The target is the antitoxin component of a toxin-antitoxin system from Pseudomonadota, or possibly one domain of it. Its site is mostly helical, with nonpolar side chains set among charged ones.

Target sequence: MPQPPTPHERLRFLADLAQKEARHLALTDARLFAQPFTEARARSLAQDIDLAERADAFVARFGRLQDTLGDKLIPRHLEALGEKTGAAIDNLDKAERLGWVPSTEDWMAMRKLRNQMIHEYIDDPNILANALQSGHEYVATLVQVTNNILKDLEARGWRG

Starting minibinder, 64 residues: KLSKEDKKIIRKIIRKLRRMRRKYKNSGGDSDSDDDDSDFLKKIFDDDFYDRLMEKLFDLLFDA

The binder's first helix faces the target's acidic Asp90, Asp93, Glu96 and Glu105, while its third helix covers target Ile89 and Met108. All residues mentioned with numbers above 64 belong to the target, and the rest to the binder. The structures and binding effects described here are computed predictions, not laboratory measurements.

## Variant 1: Asp47Asn

Asp47, in the binder's third helix, sits near the like charge of target Asp90. With neutral asparagine there, the design ranks far worse than the start, which remains the incumbent. No reliable pose emerges, and the contacts do not explain why removing an apparent repulsion hurts.

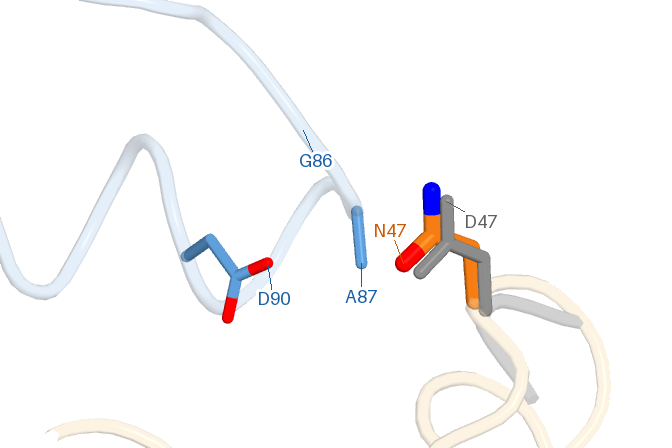
Asp47Asn near target Gly86, Ala87 and Asp90, with the old side chain gray, the new one orange and target residues blue. Each close-up shows one of several predicted models, with close polar atoms joined by dashes; the description keeps to bonds found in a majority of the models.

## Variant 2: Asp47Tyr/Phe58Ser

Asp47 changes again, along with Phe58, which rests against target Glu105 and Met108. The pair is predicted to destabilize the complex severely. The binder cannot be placed with confidence; losing the Phe58 ring may contribute, but the swaps are not separated here.

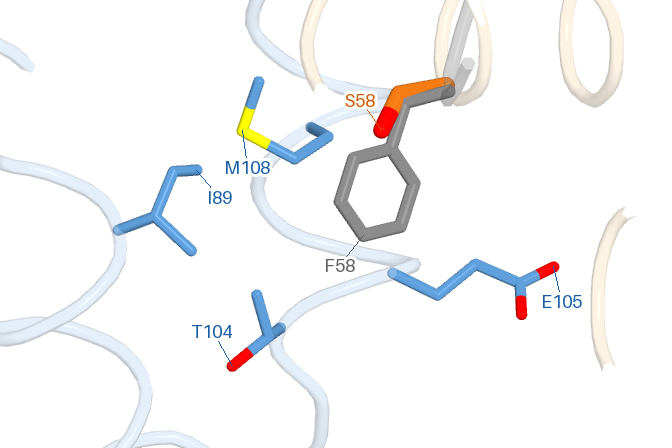
Phe58Ser, laid onto the earlier pose, with target Ile89, Thr104, Glu105 and Met108.

## Variant 3: Arg18Lys/Asp63Ser

First-helix Arg18 forms salt bridges with target Asp93 and Glu96 and hydrogen-bonds to Thr104, while loop residue Asp63 pairs with target Lys112. This variant ranks better and becomes the incumbent. Lys18 keeps only Asp93 as a partner, Ser63 makes no lasting contact, and binder Arg22 no longer lies close to target Arg97. Reduced repulsion might help, though neither swap can be credited alone.

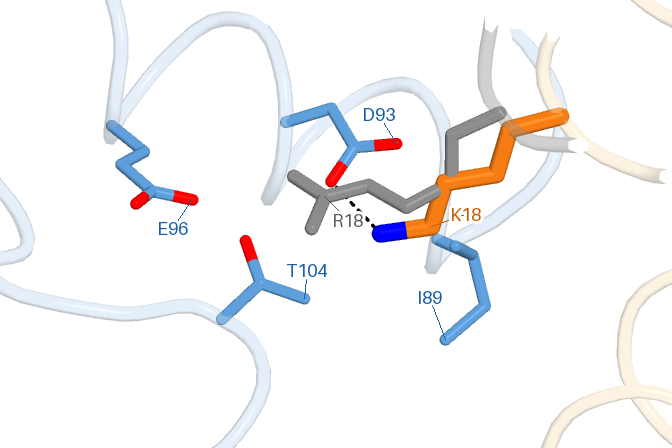
Arg18Lys with target Ile89, Asp93, Glu96 and Thr104.

## Variant 4: Arg11His/Phe58Glu

Both old residues touch target Glu105, first-helix Arg11 by a salt bridge and Phe58 by packing. The result ranks far below the incumbent. Its pose is uncertain, plausibly because a carboxylate replaces a nonpolar ring beside an acidic target residue.

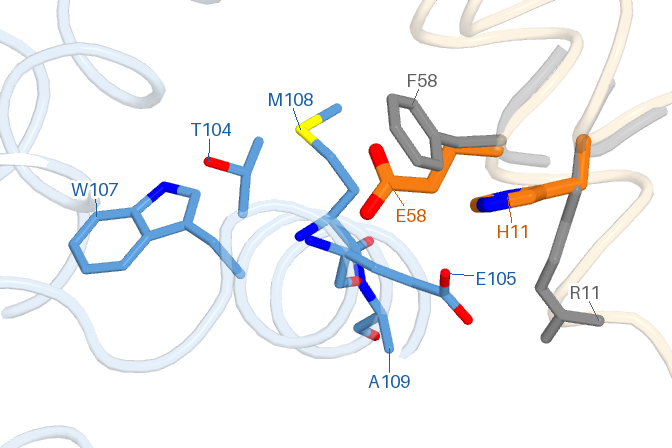
Arg11His/Phe58Glu, laid onto the earlier pose, with target Thr104, Glu105, Trp107, Met108 and Ala109.

## Variant 5: Met54Tyr

Met54, in the third helix, lies against target Ile89. Tyrosine here is predicted to destabilize the complex greatly. No dependable arrangement is found, perhaps because a rigid ring cannot fit where flexible methionine does.

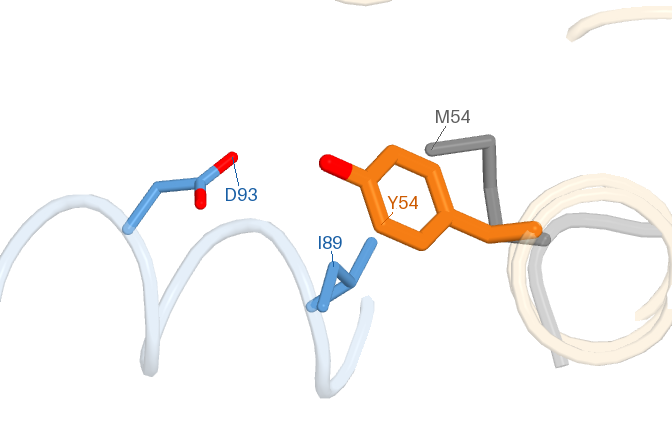
Met54Tyr with target Ile89 and Asp93.

## Variant 6: Arg11Phe

An aromatic ring replaces the arginine that pairs with target Glu105. The design ranks worse. Phe11 still touches Glu105, but offers the carboxylate neither a charge nor a hydrogen bond, which probably accounts for the loss.

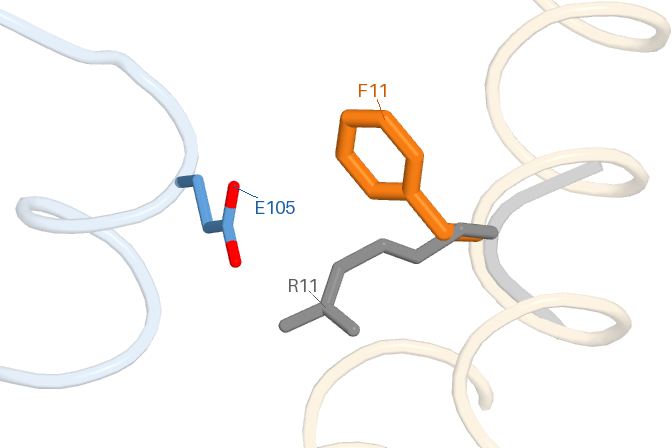
Arg11Phe beside target Glu105.

## Variant 7: Met54Lys

Met54, the neighbor of target Ile89, now becomes lysine. This ranks far worse than the incumbent, with no trustworthy pose. Lysine is flexible but charged, so the two swaps at this position suggest a need for both suitable shape and nonpolar character.

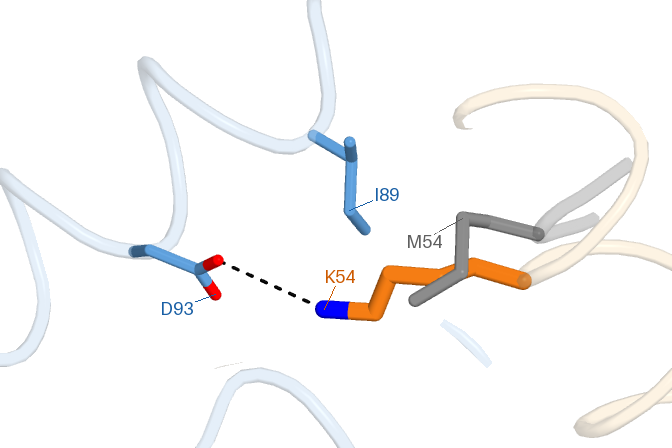
Met54Lys with target Ile89 and Asp93.

## Variant 8: Tyr50Gln

Tyr50 also meets target Ile89 from the third helix. A large drop in rank follows its replacement. Gln50 holds no steady contact, although binder Asp47 now touches target Gly86 and hydrogen-bonds to the Ala87 backbone. Those gains apparently cannot replace the ring's packing.

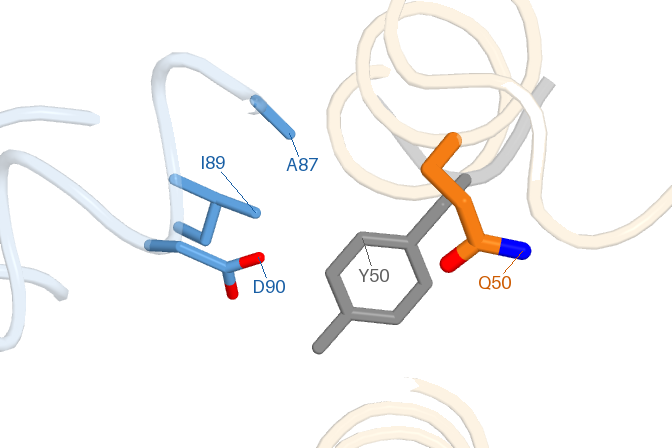
Tyr50Gln with target Ala87, Ile89 and Asp90.

## Variant 9: Phe62Tyr

Late in the third helix, Phe62 nestles among target Glu105, Met108, Ala109 and Lys112. Adding a hydroxyl leaves the rank about level, and the incumbent stays. Tyr62 hydrogen-bonds to Glu105 and retains Ala109 but loses Met108 and Lys112, seemingly an even trade.

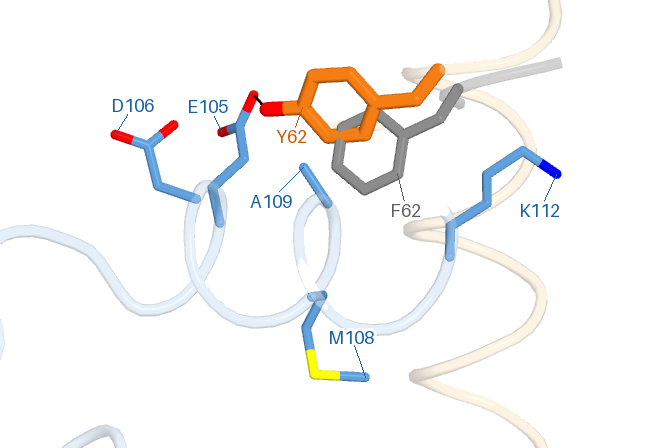
Phe62Tyr with target Glu105, Asp106, Met108, Ala109 and Lys112.

## Variant 10: Phe58Leu

Leucine replaces the ring lying on target Glu105 and Met108. The swap is predicted to destabilize the complex sharply. No convincing pose remains, suggesting that hydrophobicity is insufficient without the ring's size or flat face.

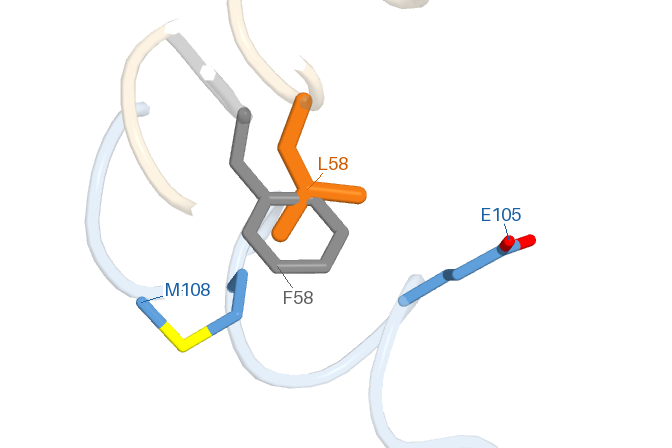
Phe58Leu with target Glu105 and Met108.

## Variant 11: Phe58Ser

The same ring over target Glu105 and Met108 gives way to serine, this time as a single swap. It ranks far worse and leaves the binder's placement unresolved. Lost packing is the likely cause, and could have sufficed to undo variant 2.

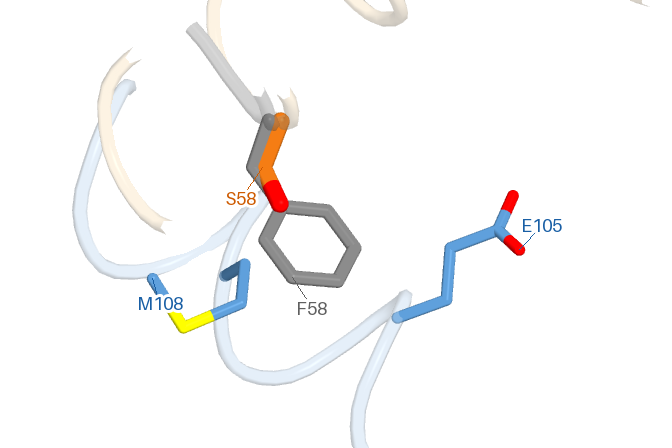
Phe58Ser with target Glu105 and Met108.

## Variant 12: Lys1Pro

Lys1, in the binder's opening loop, has no regular partner on the target. The rank is essentially unchanged, and proline is not kept. Pro1 makes no lasting contact either, as expected away from the interface.

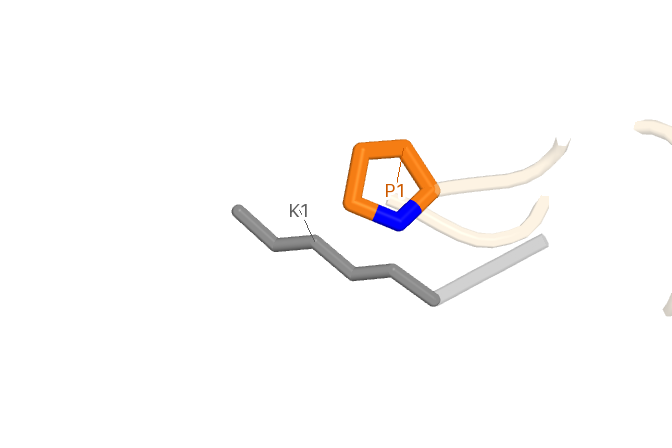
Lys1Pro, with no target residue close enough to draw.

## Variant 13: Lys18Val

The incumbent's Lys18 lies against target Asp93 and forms a salt bridge with it. Valine ranks far worse, and no pose is assigned with confidence. Unlike arginine or lysine, it presumably lacks the reach and charge to engage Asp93, and it is also less suited to a helix.

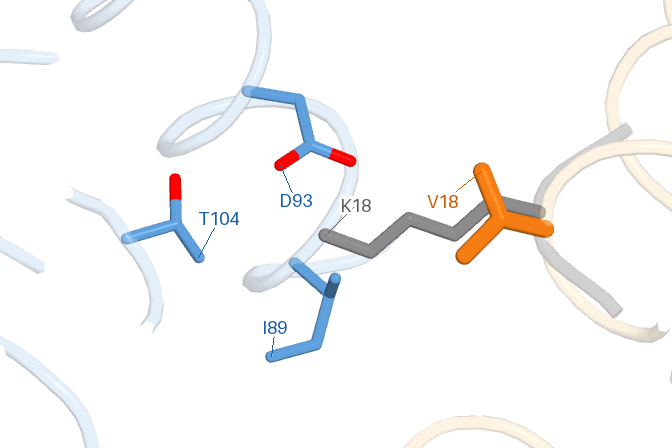
Lys18Val, laid onto the earlier pose, with target Ile89, Asp93 and Thr104.

## Variant 14: Arg11His

Histidine replaces the arginine bridging to target Glu105, now with no accompanying swap. The variant roughly ties with the incumbent, which stays. His11 hydrogen-bonds to Glu105, so a polar link seems able to substitute for the salt bridge. This points to Phe58Glu as the likelier problem in variant 4.

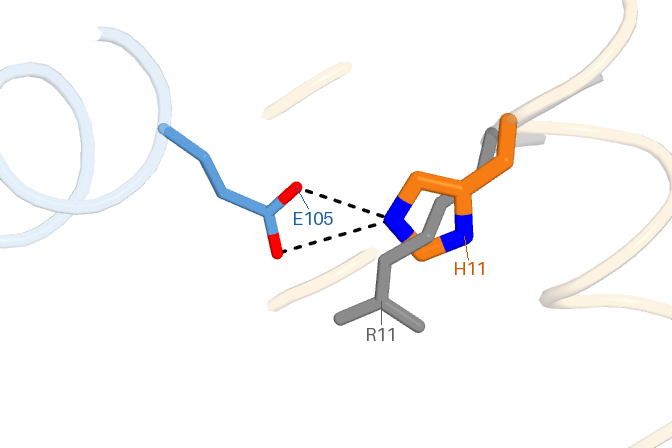
Arg11His beside target Glu105.

## Variant 15: Arg11Gln/Phe62Tyr

Arg11 pairs with target Glu105, which Phe62 also touches. Together the swaps are predicted to destabilize the complex strongly, and no reliable pose results. Since Phe62Tyr alone is neutral, suspicion falls on glutamine, or on altering two Glu105 partners at once.

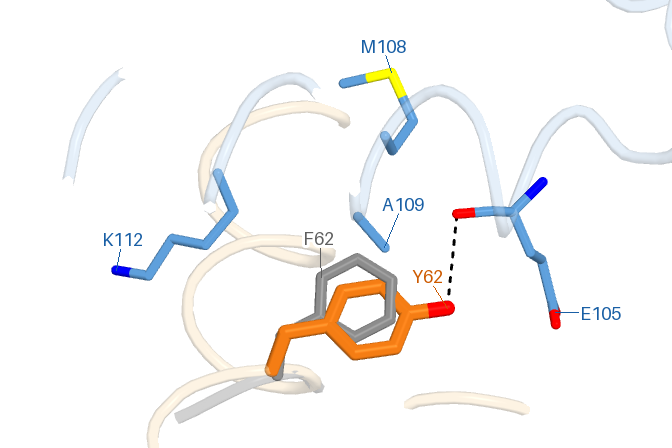
Phe62Tyr with target Glu105, Met108, Ala109 and Lys112.

## Variant 16: Phe58Tyr

The ring against target Glu105 and Met108 gains a hydroxyl. This is predicted to stabilize the complex, and the variant becomes the incumbent. Tyr58 keeps both contacts and also reaches target Thr104, probably benefiting from preserving the aromatic face while extending it.

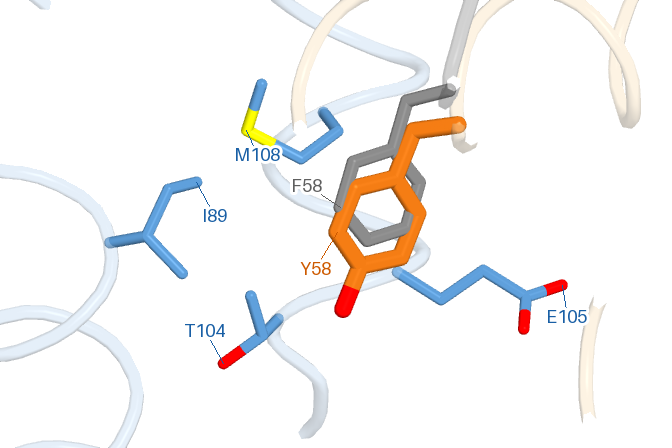
Phe58Tyr with target Ile89, Thr104, Glu105 and Met108.

## Variant 17: Arg21Tyr

Arg21, in the first helix, forms a salt bridge with target Asp90. Tyrosine ranks better and is carried forward. It lies against target Ala87 and Asp90 and hydrogen-bonds to the Ala87 backbone. Nearby, binder Asp47 meets Gly86 and is no longer close to Asp90, while Tyr50 shifts from Ile89 to Ala87. A snugger fit around this target loop may outweigh the lost salt bridge.

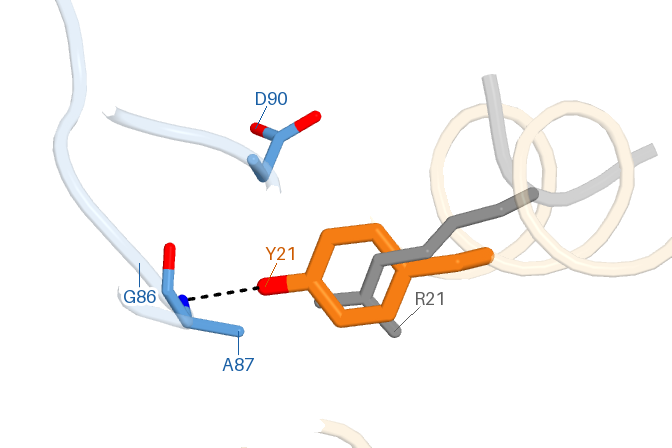
Arg21Tyr with target Gly86, Ala87 and Asp90.

## The resulting design

The best design is variant 17, which carries Arg18Lys/Arg21Tyr/Phe58Tyr/Asp63Ser. It ranks far better than the start, and its interface is confidently predicted. In this model Tyr58 no longer touches target Thor104 and Arg22 is again near target Arg97, so explanations resting on those details remain tentative.

Final sequence: KLSKEDKKIIRKIIRKLKRMYRKYKNSGGDSDSDDDDSDFLKKIFDDDFYDRLMEKLYDLLFSA

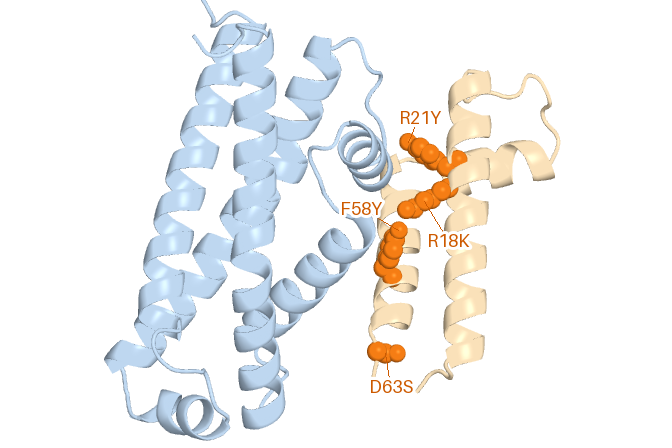
The final complex, with the target pale blue, the binder pale orange and side chains that differ from the start as orange spheres.

## What the target wants

The predictions favor aromatic rings at binder positions 58 and 62, over target Glu105 and Met108. Tyrosine does best at 58, while phenylalanine and tyrosine are comparable at 62. Around target Ala87 to Asp90, they favor Tyr21, Tyr50, flexible nonpolar Met54 and the original Asp47. Binder Asp51 hydrogen-bonds to the backbone of target Ala88 and Ile89, and Glu55 pairs with target Arg111, although neither is varied.

On the first helix, the preferred residues are a long, positive side chain at 18 for target Asp93 and arginine or histidine at 11 for target Glu105. The predictions disfavor removing the ring at 50 or 58, placing a bulky ring or a positive charge at 54, putting nonpolar residues at 11 or 18, and neutralizing Asp47 merely because it looks repulsive.